The starting design was a nanobody modelled against a mostly helical surface of a bacterial TPM domain-containing protein. Every structure and outcome here was computed, and none comes from a binding measurement.

Target sequence: MRWYKNIYLGDNARKKKSAIIAKAEAHRFQHDIYFIVLSSTEGNLLEMMSAVQLLQPHYRQPYVWEKLFVVGIAKGYDEAVMTMAAVITDTYNATGAFDVAEYLGIRVDA

Starting nanobody, numbered sequentially along the chain: EVQLVESGGGQVETGGSLRLSCQASGSNVSKSLIAWFRQRPGKEREFVATIIGAIGSTTYGSSVKGRFTISRDNAKSTVYLQMNSLKPEDTAVYYCYAYYSGVESWGQGTQVTVSS

Computed backbone of the complex, before any changes:
């Protein structure tokens, strides 16, 4: 799992950023925590994934885990919606398109 | 910077309707993410609805979905919140919110009171 250096943080998540990251990397349960993740598929689509969802065996496989690129963290579903909307808004306003990886200057598949 | 002025709040009976307006002014209003939040008595501020200025997509909080509708009139730089089937638990101060390029702006809020 990789983390964007200038990660988007919801206000409630900001207070607990380091703990949220540490628990995610340790595969620990986290209630009401959401990650805004870049898809590794062509199109570079954003996905909203809960911390609980990431505990599923599929995501714990190294080749899946290594391809997850987190660009946002939020506490609560509502904050996650707003965090994802902010990423989309910034990307479209800057580029006229929805290529989040290009806007943020990151390589999902490398 | 975006400046936000809410209006349309007031007192209404259970089952009634109100329409809130948020007039936005300043730079990049049409490119801004606009949202409504509310703060119920004794509670933390919570999300109500948002419209993404760039694409017009809308999303609602679970407690208001199906009853509230957010819409935008870009010619008037105004975002509306149509509130139908109002309940006493919708009593709150409603805040307009704007986001553009890392900058957040909040309105002063408008009181909505739903009586039994």
């Amino acid at each position: 799992m990789r983390w964007y250096k200038n990660i988007y943080l919801g206000d409630n998540a900001r207070k607990k950023k380091s703990a949220i990251i540490a628990k995610a990397e340790a595969h620990r349960f986290q209630h009401d925590i959401y990650f805004i993740v870049l898809s590794s598929t062509e199109g570079n689509l954003l996905e909203m994934m809960s911390a609980v969802q990431l505990l599923q065996p599929h995501y714990r496989q190294p080749y899946v885990w290594e391809k997850l690129f987190v660009v946002g963290i939020a506490k609560g579903y509502d904050e996650a919606v707003m965090t994802m909307a902010a990423v989309i808004t910034d990307t479209y306003n800057a580029t006229g398109a929805f290529d989040v990886a290009e806007y943020l200057g990151i390589r999902v598949d490398a | 910077e975006v400046q936000l002025v809410e209006s349309g709040g007031g007192q209404v009976e259970t089952g009634g309707s109100l329409r809130l307006s948020c007039q936005a002014s300043g730079s990049n209003v049409s490119k801004s993410l606009i949202a409504w939040f509310r703060q119920r008595p004794g509670k933390e501020r919570e999300f109500v609805a948002t419209i993404i200025g760039a694409i017009g997509s809308t999303t609602y909080g679970s407690s208001v979905k199906g009853r509230f509708t957010i819409s935008r009139d870009n010619a008037k730089s105004t975002v509306y919140l149509q509130m139908n089937s109002l309940k006493p638990e919708d009593t709150a101060v409603y805040y307009c919110y704007a986001y553009y390029s890392g900058v957040e702006s909040w309105g002063q809020g408008t009181q909505v009171t739903v009586s039994s």

The binder gathered Leu33, Ala35, Phe37, Phe47, Thr50 and Tyr97 around target Met82. In CDR2, Ile52, Ala54 and Ile55 met target Ala85, Tyr92 and Phe98, respectively. Hydrogen bonds joined binder Tyr99 to target Asp90 and the backbone of binder Lys31 to target Asn93. This design served as the first lead, and all changes below were made in the binder.

Trial 1 was Lys31Leu/Ser101Arg. Lys31 had rested against target Asn93, while Ser101 grazed target Asp90. The pair was predicted to weaken the interaction greatly. The variant could not be placed reliably on the target, and the loss could not be assigned to either change.

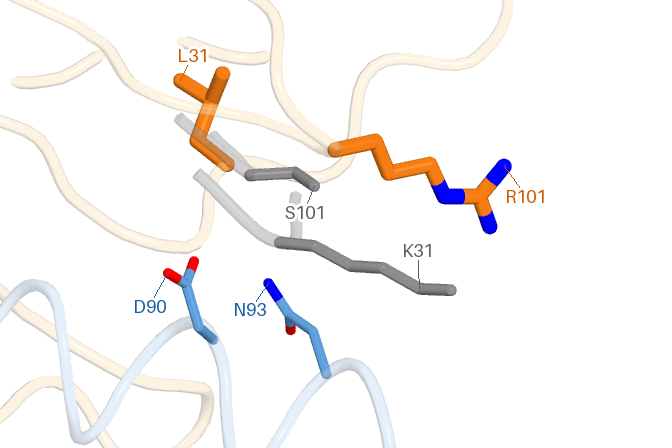
Lys31Leu/Ser101Arg overlaid on the lead's pose near target Asp90 and Asn93, with old side chains gray, new ones orange and target residues blue. Each close-up shows one of several predicted models, with close polar atoms joined by dashes; the text counts only contacts that most of the models share.

Trial 2, Thr50Trp, replaced a small residue touching target Met82. Relative to the current lead, it was likely very detrimental to predicted binding. No dependable pose emerged, perhaps because the crowded space around the methionine had no room for an indole ring.

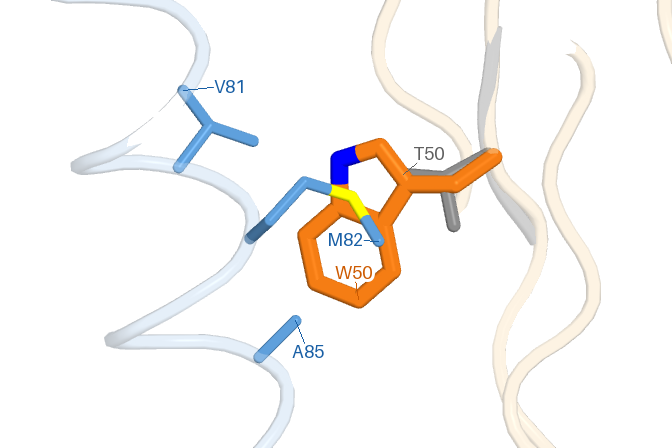
Thr50Trp overlaid on the lead's pose, with target Val81, Met82 and Ala85.

Trial 3 was Tyr99Phe/Ser101Asn. Tyr99 had lain against target Ala86 and Asp90, hydrogen bonding to the latter, which Ser101 only brushed. This variant was predicted to bind far less tightly than the current lead. Its placement was uncertain. Phenylalanine lacks tyrosine's hydrogen-bonding hydroxyl, a plausible cause, though Ser101Asn may have contributed.

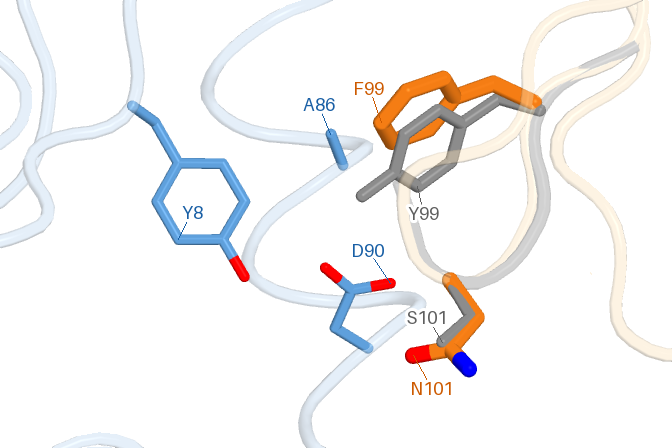
Tyr99Phe/Ser101Asn overlaid on the lead's pose, with target Tyr8, Ala86 and Asp90.

Trial 4, Glu104Tyr, removed a negative charge close to target Asp11. Binding was expected to be much weaker than the current lead's. The complex had no well-defined arrangement, suggesting that any relief from repulsion was outweighed by the cost of fitting a large ring.

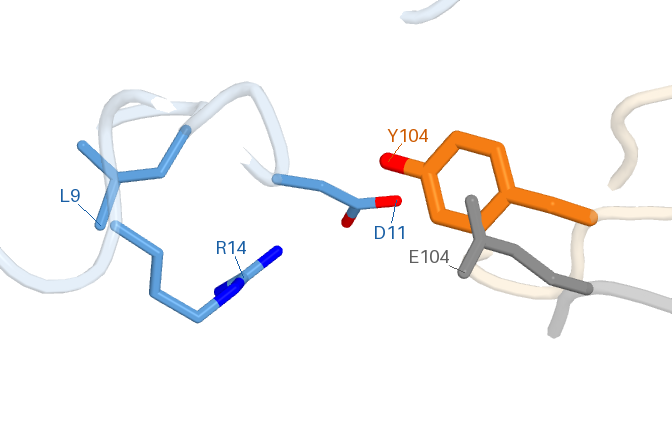
Glu104Tyr with target Leu9, Asp11 and Arg14.

Trial 5 was Leu33Gly/Gly102Leu. Leu33 had spanned target Met82, Ala85 and Thr89, and Gly102 just reached target Asp90. The model indicated a greatly weakened interface, with no trustworthy pose. Removing a central hydrophobic side chain probably left a gap, although its effect was not separated from that of Gly102Leu.

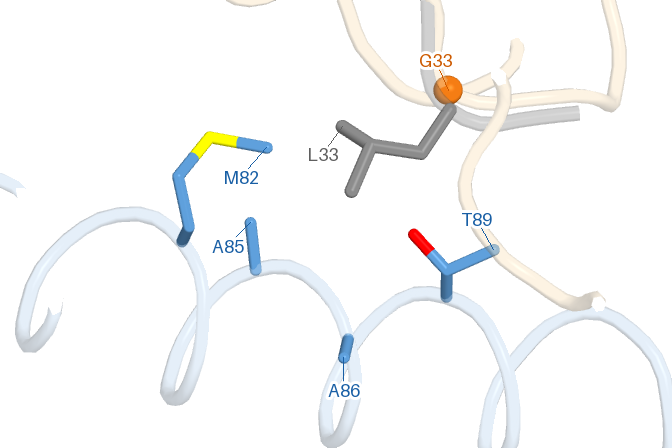
Leu33Gly overlaid on the lead's pose, with target Met82, Ala85, Ala86 and Thr89.

Trial 6, Tyr99Val/Tyr100Thr, replaced the tyrosine bonded to target Asp90 and its neighbour, which touched target Asn93. Predicted affinity was far lower than the current lead's. The binder's position became unclear. Valine offers neither Tyr99's reach nor its hydroxyl, which may explain the loss, but both changes came together.

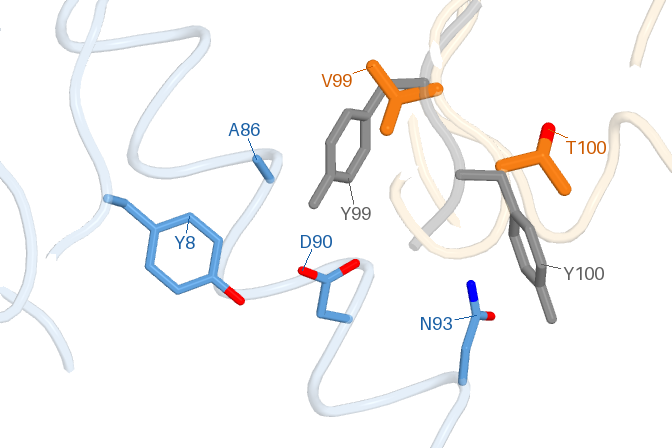
Tyr99Val/Tyr100Thr overlaid on the lead's pose, with target Tyr8, Ala86, Asp90 and Asn93.

Trial 7, Ser30Gly/Ser32Leu, altered two CDR1 residues that had no consistent contact with the target. The pair was predicted to strengthen the interaction, and the variant became the current lead. Neither new residue engaged the target, but binder Leu33 gained target Ala86 while binder Phe37 lost target Met82. Together the changes may have adjusted how the loop presented Leu33.

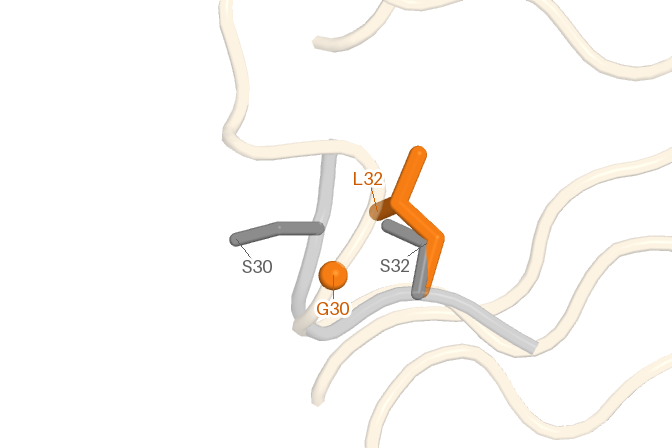
Ser30Gly/Ser32Leu, with no target residue near enough to draw.

Trial 8, Gly53Val, involved a CDR2 position with no lasting target contact. It was likely beneficial for predicted binding and was carried into the current lead. Val53 itself stayed clear, but binder Ile52 gained target Thr89 and binder Ile55 gained target Tyr92. Valine is less flexible than glycine and may have steadied the loop against the helix.

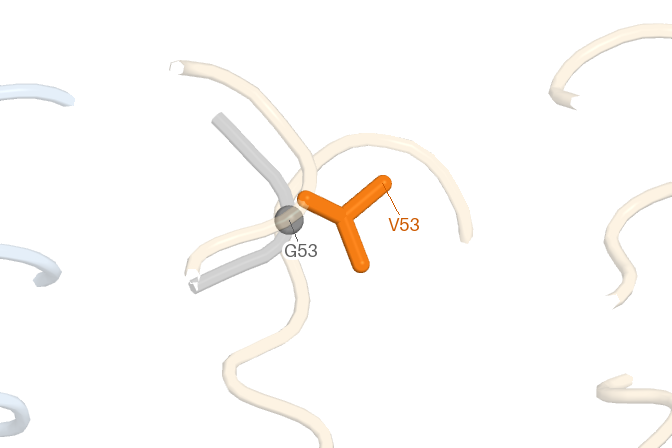
Gly53Val, with no target residue within drawing range.

Trial 9 was Leu33Asn/Glu104Tyr. Leu33 now covered target Met82, Ala85, Ala86 and Thr89, and Glu104 remained near target Asp11. The variant was predicted to bind much less tightly than the current lead, and no convincing pose was found. A polar amide seemed ill suited to that largely nonpolar patch, but Glu104Tyr had already been damaging alone.

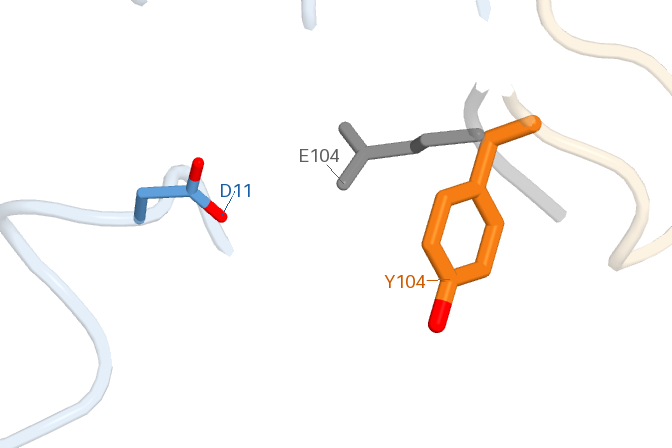
Glu104Tyr overlaid on the lead's pose, with target Asp11.

Trial 10, Ala35Val/Ala54Ser, replaced alanines touching target Met82 and Tyr92, respectively. Expected binding was far weaker than the current lead's. The modelled placement was unreliable. Valine may have crowded the methionine, or serine's hydroxyl may have suited the aromatic contact poorly.

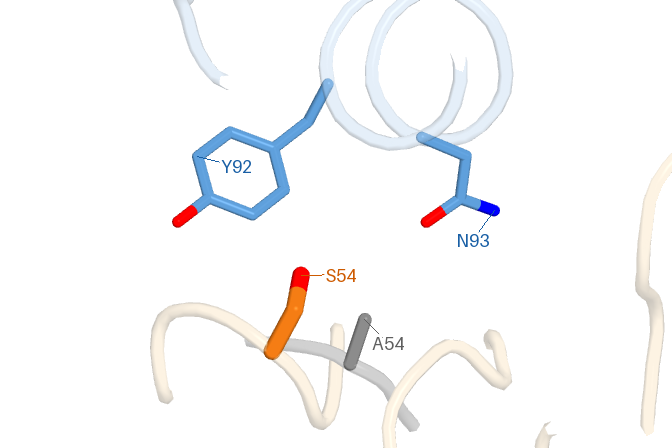
Ala54Ser with target Tyr92 and Asn93.

Trial 11, Ile55Tyr, changed the residue lying against target Tyr92 and Phe98. The model pointed to a much weaker interface. Tyr55 kept target Phe98 but traded Tyr92 for Ile88, and binder Leu33 lost target Ala86. The long, flat ring probably fitted this spot less well than compact isoleucine.

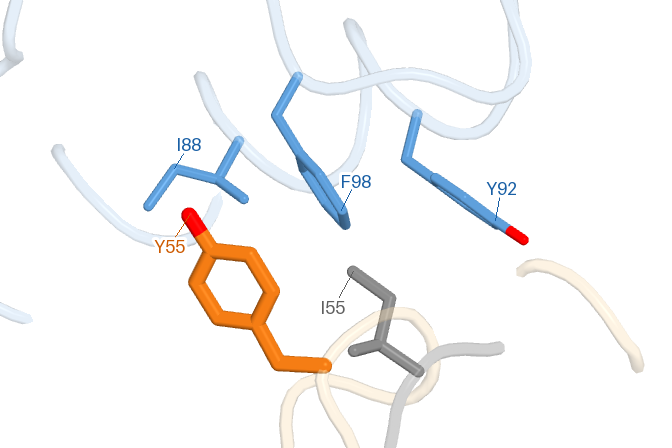
Ile55Tyr with target Ile88, Tyr92 and Phe98.

Trial 12, Leu33Tyr, replaced the leucine across target Met82, Ala85, Ala86 and Thr89. Predicted affinity fell far below the current lead's. The binder had no clear resting place. Alongside the glycine and asparagine variants, this suggested a site that needed hydrophobic bulk of about leucine's size.

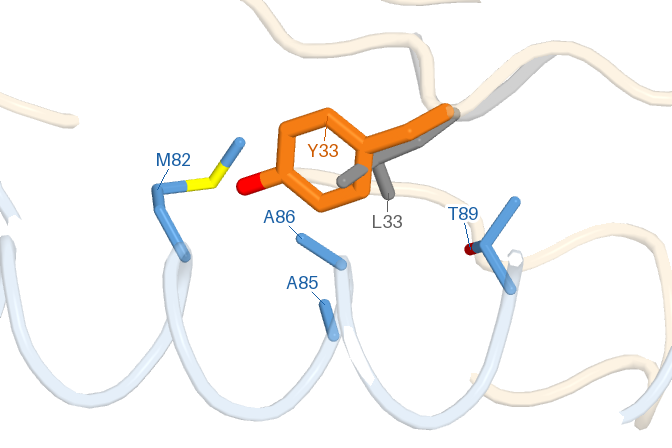
Leu33Tyr overlaid on the lead's pose, with target Met82, Ala85, Ala86 and Thr89.

Trial 13, Ser101Gln, lengthened a side chain that skimmed target Asp90. It was predicted to leave the interaction essentially alone and was not kept. Gln101 made similarly faint contact, so the position appeared peripheral, although arginine and asparagine had not been tested alone there.

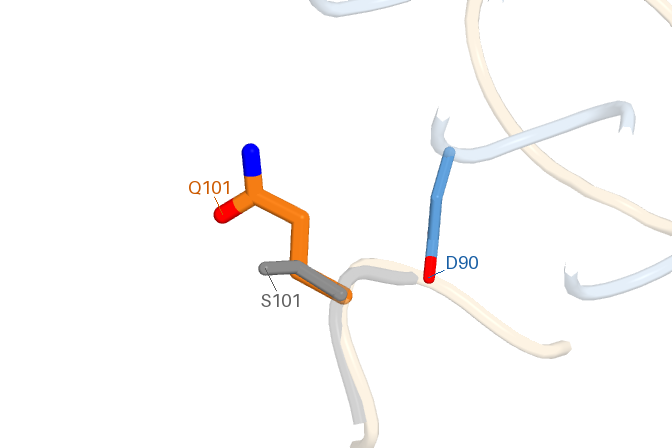
Ser101Gln with target Asp90.

Trial 14 was Lys31Leu/Ile55Leu. Lys31 had contacted target Asn93, and Ile55 target Tyr92 and Phe98. The pair was likely very detrimental to predicted binding, and it yielded no credible pose. Both variants carrying Lys31Leu had now fared badly, but each included another change. Leucine retains a backbone able to hydrogen bond, so chemistry alone did not explain a loss at position 31.

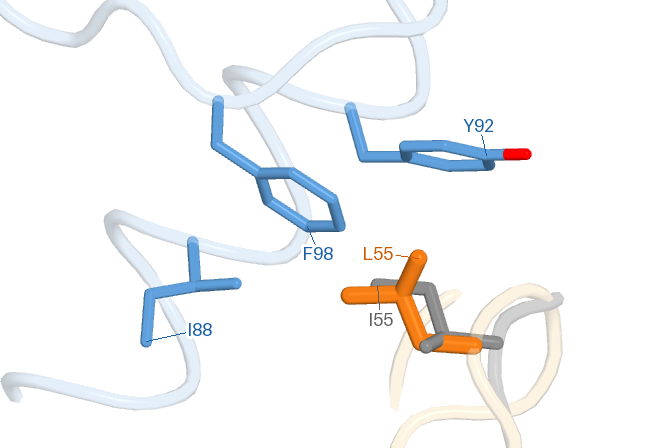
Ile55Leu overlaid on the lead's pose, with target Ile88, Tyr92 and Phe98.

Trial 15, Tyr99Glu, replaced the residue that touched target Ala86 and hydrogen bonded to target Asp90. The variant was predicted to bind far less tightly than the current lead. Its pose was unresolved. Glutamate removed the ring and put a negative charge near the aspartate. None of the three replacements tried here had a hydroxyl, consistent with that hydrogen bond mattering.

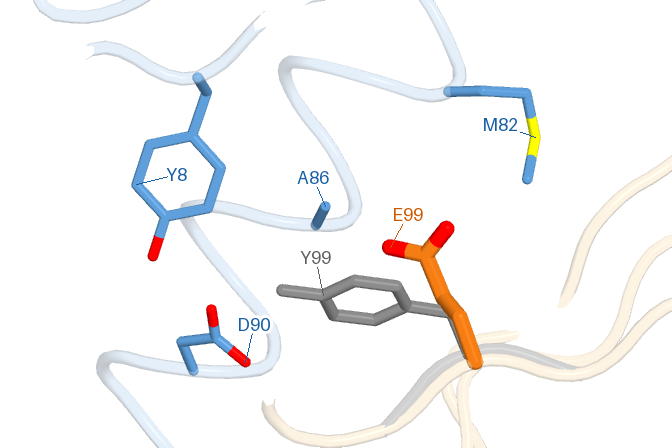
Tyr99Glu overlaid on the lead's pose, with target Tyr8, Met82, Ala86 and Asp90.

Trial 16 was Tyr100Leu/Val103Thr. By now Tyr100 only brushed target Asn93, and Val103 had no regular target contact. Binding was expected to be stronger than the current lead's, and both changes were carried forward. Leu100 still just grazed target Asn93 and Thr103 stayed clear, so the contacts did not explain the gain.

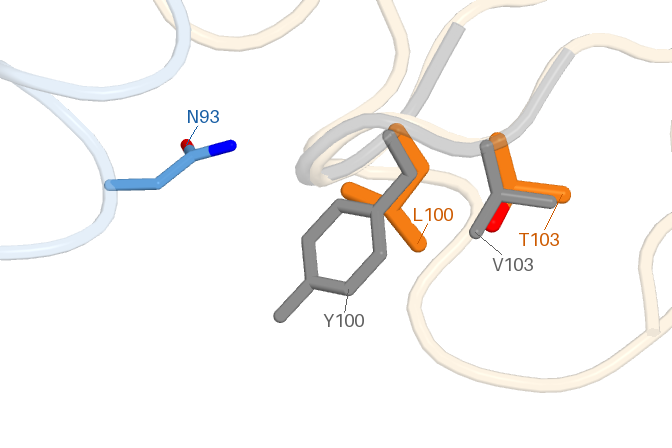
Tyr100Leu/Val103Thr with target Asn93.

Trial 17, Glu104Asn, neutralized the charge near target Asp11. The model left the interface about as strong as before, and the current lead stayed. Asn104 made no persistent target contact. The charge therefore seemed neither necessary nor very costly, which pointed to size or shape as tyrosine's problem here.

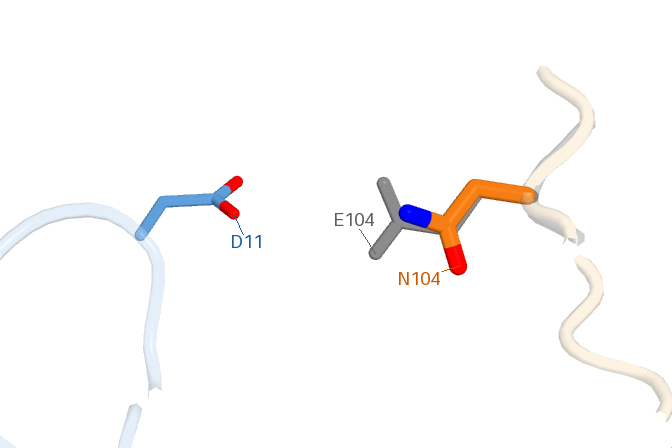
Glu104Asn with target Asp11.

Trial 18 was Leu32Ala/Ile55Leu. Leu32 had no stable target contact, while Ile55 met target Tyr92 and Phe98. Predicted affinity was much lower than the current lead's. Like tyrosine before it, Leu55 kept target Phe98 but exchanged Tyr92 for Ile88. Binder Ala54 gained target Phe98, while binder Leu33 and Ile52 lost target Ala86 and Ile88, respectively. Isoleucine's branching may have mattered, though Leu32Ala could also have disturbed CDR1.

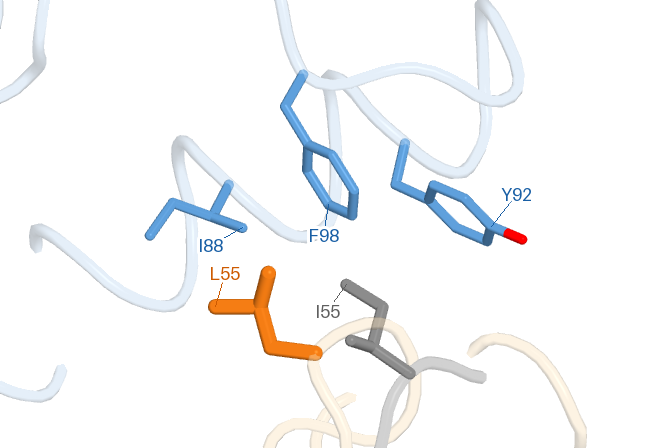
Ile55Leu with target Ile88, Tyr92 and Phe98.

The best design came from trial 16 and carried Ser30Gly/Ser32Leu/Gly53Val/Tyr100Leu/Val103Thr. It was predicted to bind far better than the start, with a confidently modelled interface.

Final sequence: EVQLVESGGGQVETGGSLRLSCQASGSNVGKLLIAWFRQRPGKEREFVATIIVAIGSTTYGSSVKGRFTISRDNAKSTVYLQMNSLKPEDTAVYYCYAYLSGTESWGQGTQVTVSS

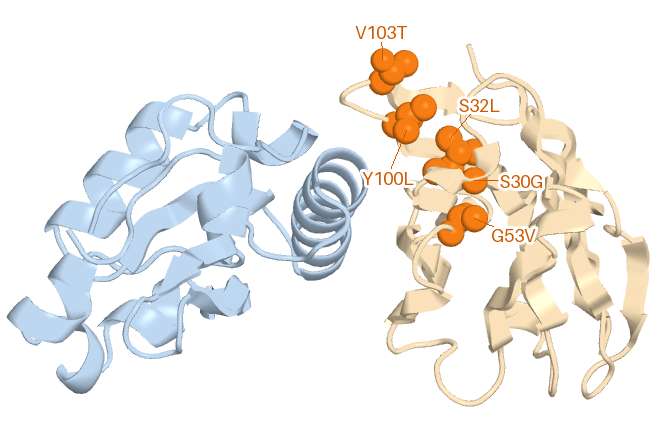
The whole final complex, with the target pale blue, the binder pale orange and side chains that differ from the start as orange spheres.

Overall, the predictions favored a close, mostly hydrophobic fit around target Met82 and its helix. On the binder, that meant a medium aliphatic residue at Leu33, small side chains at Ala35 and Thr50, and aromatic support from Phe47 and Tyr97, which were never varied. Ile52, Ala54 and Ile55 supplied compact nonpolar contacts along target Ala85, Ile88, Tyr92 and Phe98. The polar anchors were binder Tyr99, whose ring and hydroxyl suited target Ala86 and Asp90, and the backbone of binder Lys31 at target Asn93.

The predictions argued against large aromatics at binder positions 33, 50, 55 and 104, and against an acidic residue at 99. Positions 101 and 104 tolerated glutamine and asparagine, respectively, without benefit. Every predicted gain came from loop residues with little or no target contact, so the favored approach was to keep the main contacts and adjust the residues beside them.